The target is the CID domain of the uncharacterized protein C11C11.01 from Schizosaccharomyces pombe.

Target sequence: LTKLDRAKLEWLIQGLNCEKGSIGNLLCFAVEHVNNHVEITDAFLKEFFNDQPTDDTKVYDDDYINERGEKKLSLIYLMNDILFNGISGTSLVWRYRFSFEPHVERLLDDLYLFSKRLGGRIKEDIFCKKVVKVIEVWKTWIAFQEETLERAWRNFSGNT

Starting minibinder: MKRVSREELIRKLEEALAKAPDLSEIAKVLGLEPGKPPPDPRDDGPSAYIKVDLETGSVIVLRDREQAEALLEFLKRRR

The two are predicted to dock like this:
Amino acid sequence: LTKLDRAKLEWLIQGLNCEKGSIGNLLCFAVEHVNNHVEITDAFLKEFFNDQPTDDTKVYDDDYINERGEKKLSLIYLMNDILFNGISGTSLVWRYRFSFEPHVERLLDDLYLFSKRLGGRIKEDIFCKKVVKVIEVWKTWIAFQEETLERAWRNFSGNT
Amino acid sequence: MKRVSREELIRKLEEALAKAPDLSEIAKVLGLEPGKPPPDPRDDGPSAYIKVDLETGSVIVLRDREQAEALLEFLKRRR
Repeated sequence: LTKLDRAKLEWLIQGLNCEKGSIGNLLCFAVEHVNNHVEITDAFLKEFFNDQPTDDTKVYDDDYINERGEKKLSLIYLMNDILFNGISGTSLVWRYRFSFEPHVERLLDDLYLFSKRLGGRIKEDIFCKKVVKVIEVWKTWIAFQEETLERAWRNFSGNT
Repeated sequence: MKRVSREELIRKLEEALAKAPDLSEIAKVLGLEPGKPPPDPRDDGPSAYIKVDLETGSVIVLRDREQAEALLEFLKRRR
């Protein structure tokens, strides 16, 4: 990625939310820059695991945790769209599966542990149901190793 | 589908988005064969998907109207 492209990538990641238009903008970037799939995946992972507040006056409260939850979901929805592009197209977008694959177990484990920090059983249940829908889609696509997806599915489904 | 220039793709997307309420109808305006959509974890799923050839040689798969809108805005920002 050029210096300008890295700045665009950071801007898109910072503005990412669960709205389809926001996810679509970053999807377009990822498809255009598929030759940099490793660097884009690394930027994804950096944001996904960036749970520490950057503002010295901000604390780990329920509002911050909810914001992190929405960001994690938005990133997972982006990843889902990238993966679908890779399996449905004839483009080089399938390369993203290889750059994500070493990290998928860690991503799913983090989502599960994170779900336990949400402020209440209702929020936890809603979050887990959303993640289960993603896992079920990935199982249908055979996107990743079956054992990894099945273990994650059991974790989130048994969270009652 | 036949690859077209960036400017022609912008014009086609503008026309399709102005005329069509959903991706199936956008596909018809664009003259594209829609595929059967997979389940979408965020909703009951789109009615179709389409494959769009980009001038760069990449292919993007659009699953809903919002992604088609995002592509249009992405193409216009290259200026």

All structures and binding effects described here were computed, and only experiments could confirm them.

## Variant 1: R42W/D43W

When R42W/D43W was introduced, the predicted complex was about as tight as before. Binder loop residue R42 had formed a salt bridge with target D81 and rested against Y77. W42 instead hydrogen-bonded to D81 and reached target N80, F84 and W141, while W43 took over Y77. Binder P41 lost most of its contacts, which may have offset these gains. The starting design remained the incumbent, the best design so far and the parent of the next variant.

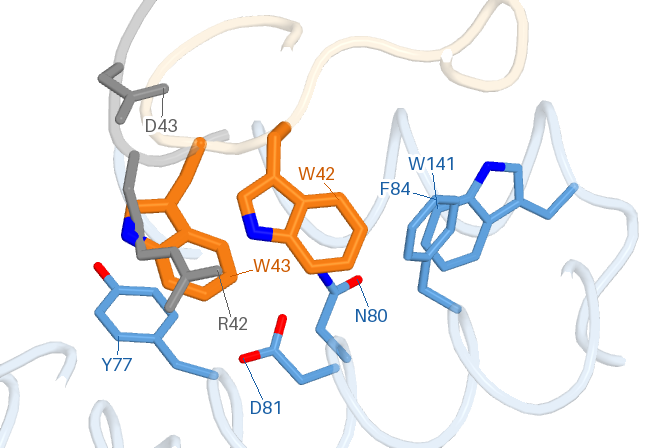
R42W/D43W near target Y77, D81, F84 and W141, with old side chains gray, new ones orange and target residues blue. Dashes in these pictures mark polar contacts in a single prediction; the description keeps to bonds found in a majority of the models.

## Variant 2: A20G/I60V/F74L

With A20G/I60V/F74L, predicted affinity roughly matched the incumbent's. The binder shifted position: V60 kept target C28 and V31 and added L27, but L74 left the C28, F29 and E32 patch that phenylalanine had covered. Binder position 20 stayed out of contact. New contacts from the binder's N-terminus may have compensated.

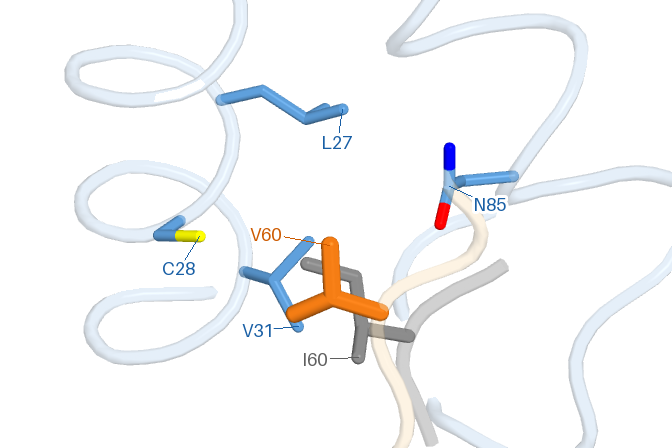
I60V beside target L27, C28, V31 and N85.

## Variant 3: P38L/I60V/F74L

The P38L/I60V/F74L variant was expected to bind about as tightly as the incumbent. Each replacement reached less of the target: L38 lost W141, V60 lost C28, and L74 kept only C28. New salt bridges, from binder R6 to target E32 and binder D44 to target K133, possibly made up the difference.

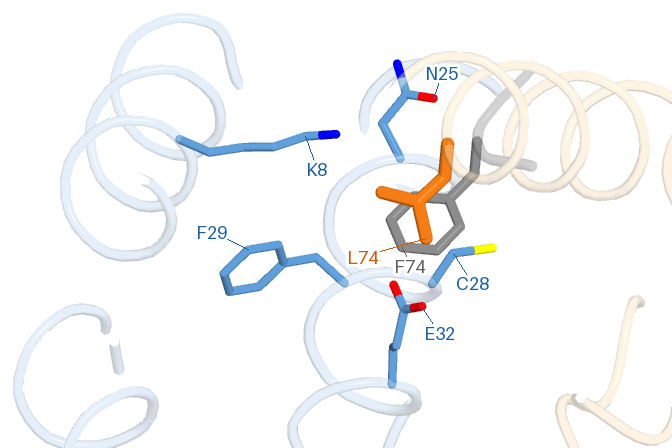
F74L with target C28, F29 and E32.

## Variant 4: P37A/S58K

Once P37A/S58K was applied, predicted binding rose sharply. On the binder's second strand, S58 had only grazed target V31. The longer lysine lay against target E32 and V34 and hydrogen-bonded to the E32 backbone, and binder T56 also engaged E32. In the binder loop, A37 gained contact with target F84. Either change could have driven the gain, and both were carried forward in the new incumbent.

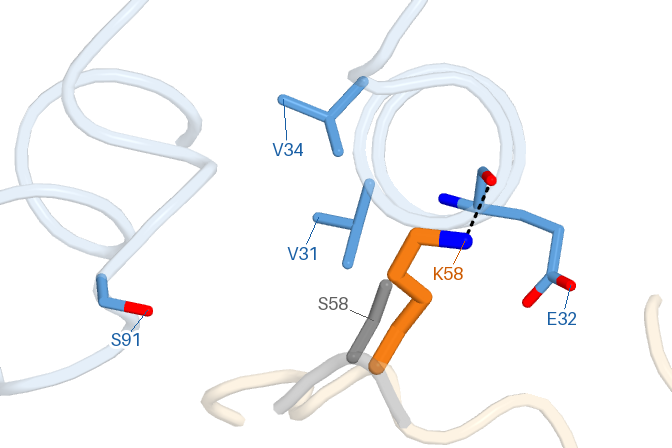
S58K near target V31, E32, V34 and S91.

## Variant 5: R42Y/V61I/A70R

Introducing R42Y/V61I/A70R made the predicted complex far weaker. The binder could not be placed reliably, so only the old contacts offered clues. Tyrosine could not preserve the salt bridge to target D81, and arginine may have been too large where A70, on the binder's third helix, had met target G24 and N25. V61I also added bulk beside target F84 and N85.

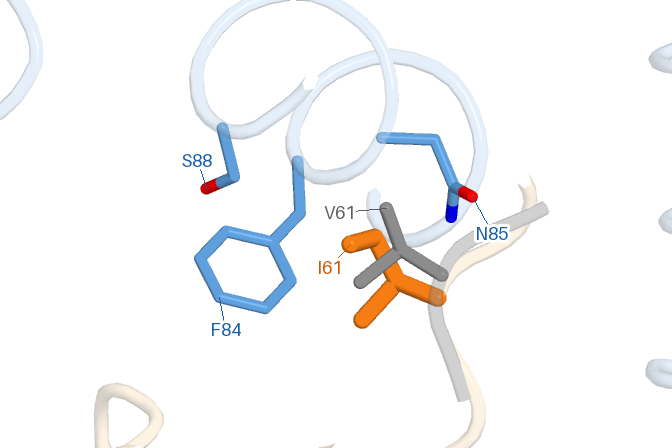
V61I with target F84, N85 and S88.

## Variant 6: K58I/Q67H

With K58I/Q67H, computed affinity decreased relative to the incumbent. H67 preserved the hydrogen bond to target D81, but I58, lacking lysine's reach and amino group, lost the bond to the target E32 backbone. Binder T56 also let go of E32. This suggested position 58 as the cause, though it was not changed alone.

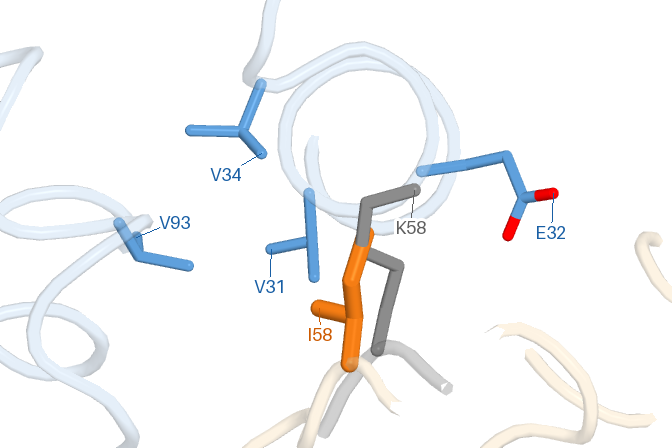
K58I beside target V31, E32, V34 and V93.

## Variant 7: I26V/K51E/T56S

The I26V/K51E/T56S variant was expected to bind more tightly than the incumbent. On the binder's first strand, K51 had hydrogen-bonded to the backbone of target S88, whereas E51 both bonded to that serine and packed against it. Binder Y49 and V61 also reached target I87. S56 kept the hydrogen bond to target E32, and V26 lay outside the interface. A closer fit around I87 and S88 plausibly helped, and all three changes were retained.

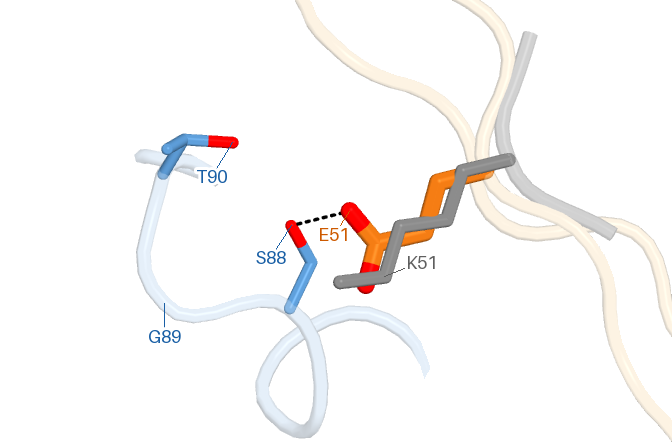
K51E next to target S88, G89 and T90.

## Variant 8: P41L/S56R/E73L

When P41L/S56R/E73L was applied, modelled binding fell steeply. R56 lost the hydrogen bond to target E32, and L73 made no lasting contact. L41 exchanged target K133 for Y77, while neighboring binder R42 lost its salt bridge to target D81. Removing the rigid proline may have reshaped this binder loop.

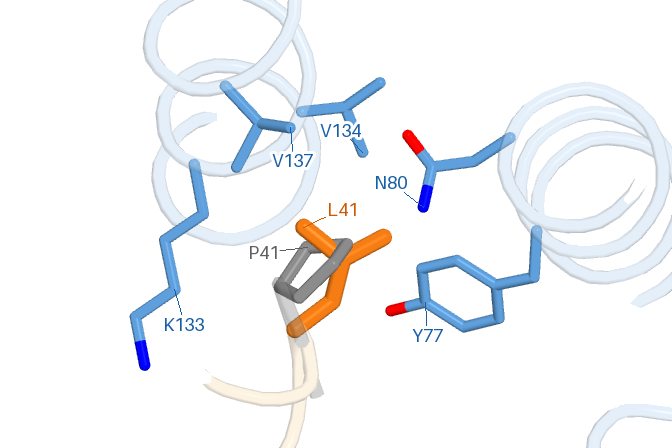
P41L among target Y77, N80, K133, V134 and V137.

## Variant 9: L23I/V29E/D64F

Introducing L23I/V29E/D64F tightened the predicted complex. Binder loop residue D64 had formed a salt bridge with target K20; F64 packed against that lysine instead, whose long hydrocarbon stem can accommodate an aromatic ring. The other changes, on the binder's second helix, made no steady target contact, although indirect effects were possible. This variant became the incumbent.

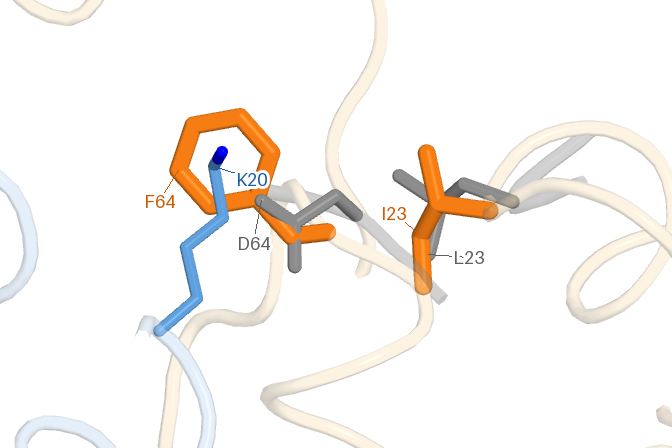
D64F and L23I, shown with target K20.

## Variant 10: I60E/E66D

With I60E/E66D, predicted affinity dropped far below the incumbent's, and no dependable binding arrangement emerged. Binder I60 had covered the nonpolar target residues C28 and V31, where burying a carboxylate would probably be costly. E66D also shortened a side chain that had leaned on target K20.

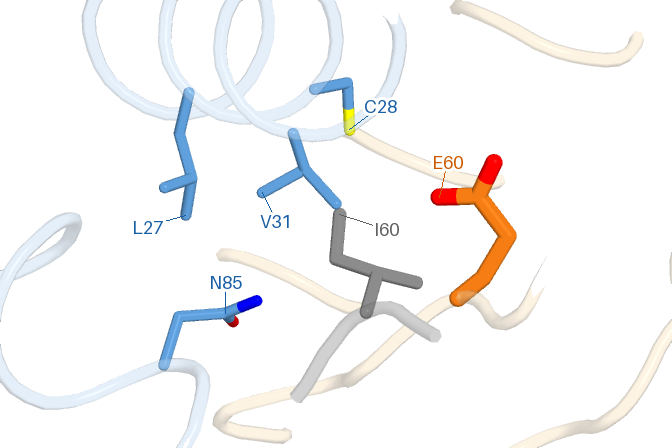
I60E with target L27, C28, V31 and N85.

## Variant 11: E66D/L71K

The E66D/L71K variant was expected to bind far more weakly, and its placement was again uncertain. L71, on the binder's third helix, had touched target C28, so lysine would bring charge to the same nonpolar patch. Because this variant and the previous one shared E66D, the pair alone could not separate the causes.

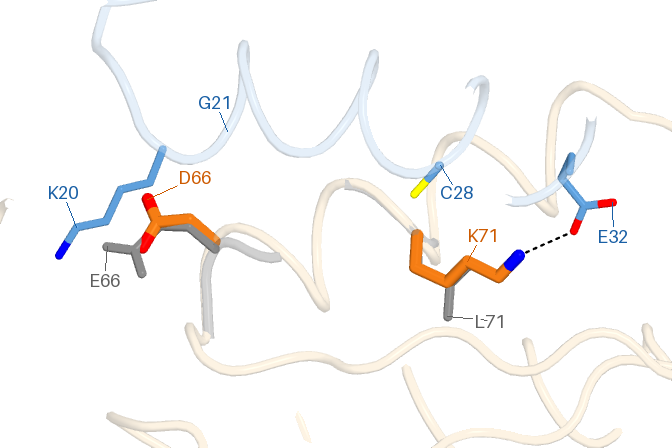
E66D/L71K with target K20, G21, C28 and E32.

## Variant 12: P38R/V61L/F74L

After P38R/V61L/F74L was applied, predicted binding stayed roughly flat. L61 kept the backbone hydrogen bond to target N85 and extended to I87 and S88, while binder E51 lost S88. R38 traded target F84 for a bond to the T140 backbone, and L74 merely brushed target C28 and E32. Gains and losses appeared to cancel, and the incumbent stayed.

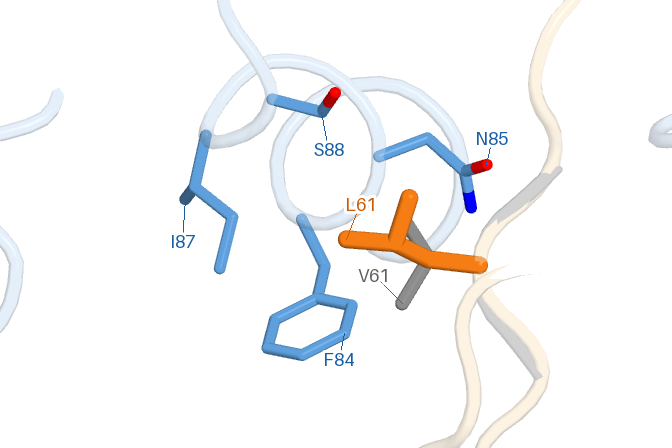
V61L beside target F84, N85, I87 and S88.

## Variant 13: A37S/V61K

When A37S/V61K was introduced, the predicted complex was essentially no different in strength. S37 largely withdrew from target F84. K61 preserved valine's contacts with target F84 and N85 and hydrogen-bonded to S88 as binder E51 lost its own bond there. Lysine probably fitted because its stem could pack while its tip reached a polar partner. Neither change was kept.

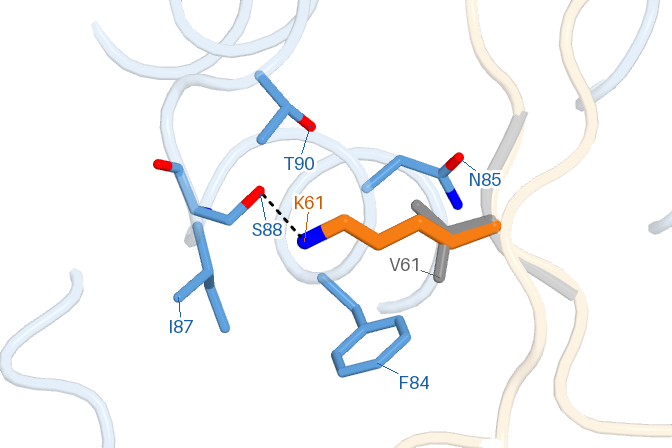
V61K near target F84, N85 and S88.

## Variant 14: R42I/V59T/F74R

With R42I/V59T/F74R, computed affinity decreased. I42 still touched target Y77 but could not pair with D81. R74 gave up target F29 and hydrogen-bonded to H33, while T59, on the binder's second strand, bonded to target T90. The new bonds apparently did not repay the lost salt bridge and aromatic packing.

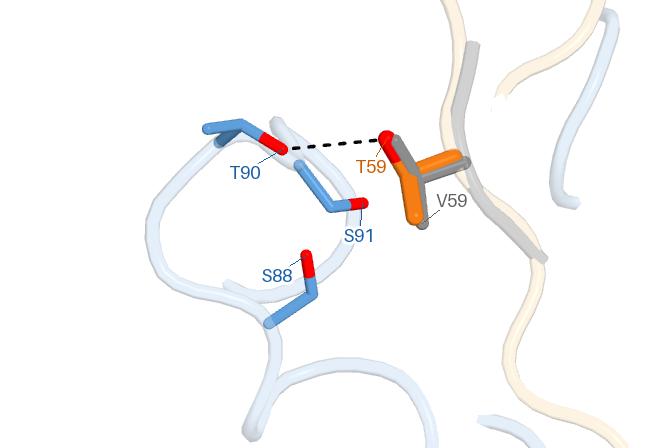
V59T beside target S88, T90 and S91.

## Variant 15: L54G/V61Y/R77G

The L54G/V61Y/R77G variant was expected to bind much more weakly than the incumbent. Y61 added hydrogen bonds to target S88 and T90, but binder E51 lost S88, and G54 gave up leucine's packing against target E32. Binder R77 had scarcely met the target. Flexible glycines in the first strand and third helix may also have destabilized the binder's fold.

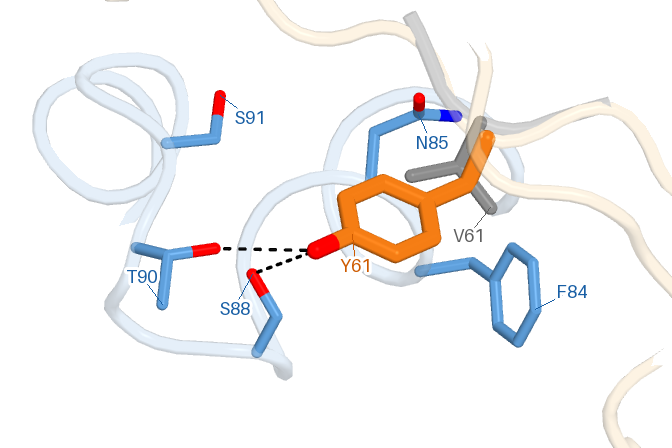
V61Y with target F84, N85, S88 and T90.

## Variant 16: S56H/V61T/E66D

Applying S56H/V61T/E66D lowered predicted binding. H56 lost the hydrogen bond to target E32, which may have outweighed an extra bond from T61 to target N85. D66 still rested against target K20. Since this complex remained well defined with E66D, I60E and L71K became the likelier causes of the large losses in variants 10 and 11.

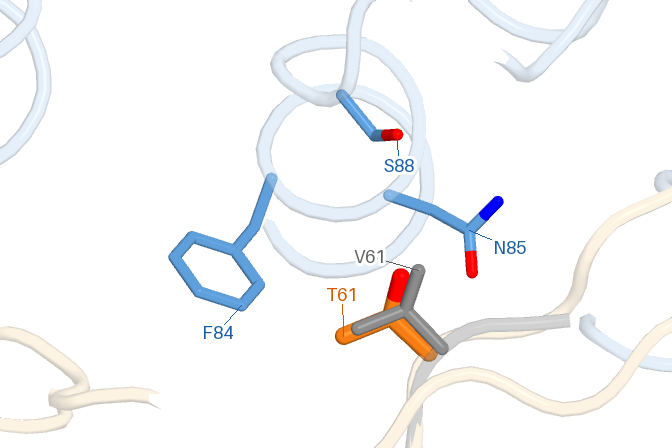
V61T next to target F84, N85 and S88.

## Variant 17: P41V/L54S/V61S

Introducing P41V/L54S/V61S left the modelled complex far weaker. S54 no longer reached target E32, and S61 lost packing against target N85, though it kept the backbone bond and gained a bond to S88. V41 exchanged target N80 for Y77. As with P41L, binder R42 lost its salt bridge to target D81, again suggesting that proline organized the loop.

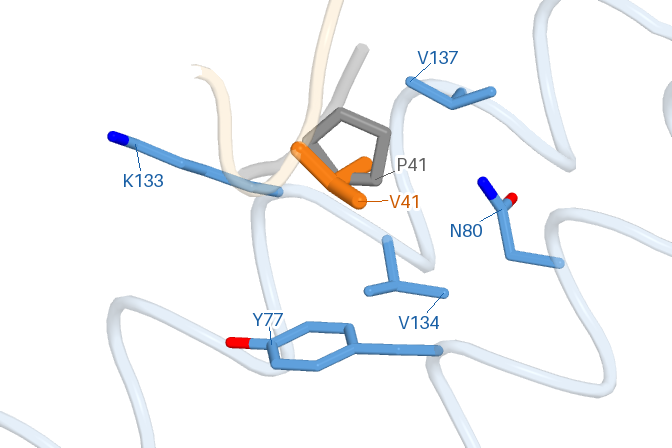
P41V among target Y77, N80, K133, V134 and V137.

## Variant 18: K58A/I60V/V61K

With K58A/I60V/V61K, predicted affinity fell below the incumbent's. A58 touched target V31 but abandoned E32 and V34, and V60 lost target C28. K61 made the same contacts as in variant 13. Both I60V and V61K had appeared in neutral variants, making the loss of K58 the most plausible cause.

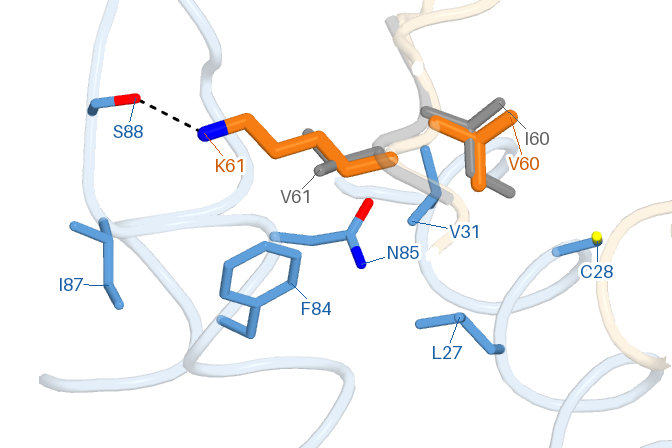
V61K and I60V with target C28, V31, F84, N85 and S88.

## Variant 19: P38V/V59S/F74M

The P38V/V59S/F74M variant was expected to bind more weakly. S59 gained a backbone hydrogen bond to target S91, but V38 lost target W141, M74 lost target F29 and E32, and binder E51 released target S88. Similar losses at positions 38 and 74 had been tolerated in variant 3, so the contacts did not fully explain this result.

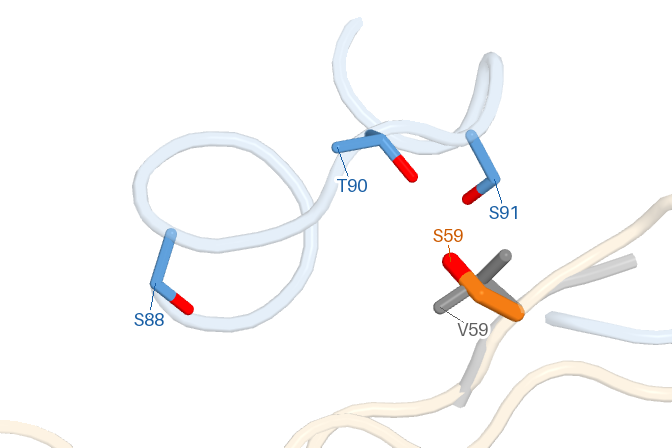
V59S near target S88, T90 and S91.

## The resulting design

Variant 9 was the best overall, with far better predicted binding than the start. It carried L23I/I26V/V29E/P37A/K51E/T56S/S58K/D64F.

Final sequence: MKRVSREELIRKLEEALAKAPDISEVAKELGLEPGKAPPDPRDDGPSAYIEVDLESGKVIVLRFREQAEALLEFLKRRR

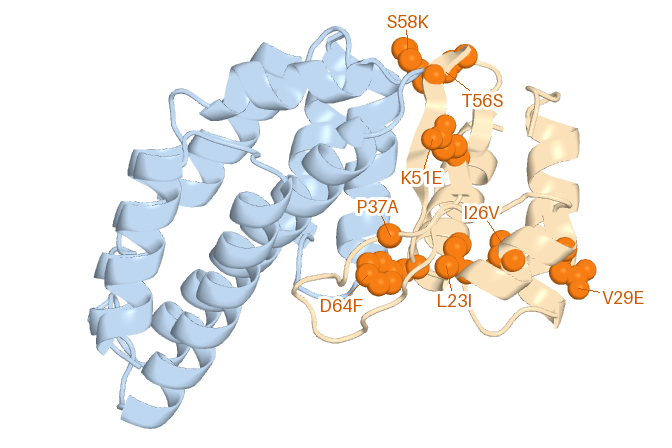
The final complex, with the target pale blue, the binder pale orange and side chains that differ from the start as orange spheres.

## What the predictions favored

Changes always came in groups, so individual preferences were inferences. Around target C28 and V31, the predictions favored nonpolar side chains, binder I60 and L71, and disfavored charge at either position. Nearby F74 could become leucine without evident cost, whereas arginine and methionine appeared only in poorer variants. Target E32 was best served by binder L54 for packing, a small hydroxyl residue at 56, and K58 reaching its backbone.

Around target D81 and F84, the favored binder loop kept A37, P38, P41 and R42; both variants replacing P41 fared far worse. Binder position 61 held target N85 through its backbone and tolerated leucine or lysine in place of valine, but no variant with extra hydrogen bonds there or at 59 improved. Binder E51 against target S88, and binder F64 against target K20, each accompanied a predicted gain.

The predictions thus argued for preserving these contacts, and against burying charge near target C28, replacing binder P41, or stripping away the side chains that surrounded target E32.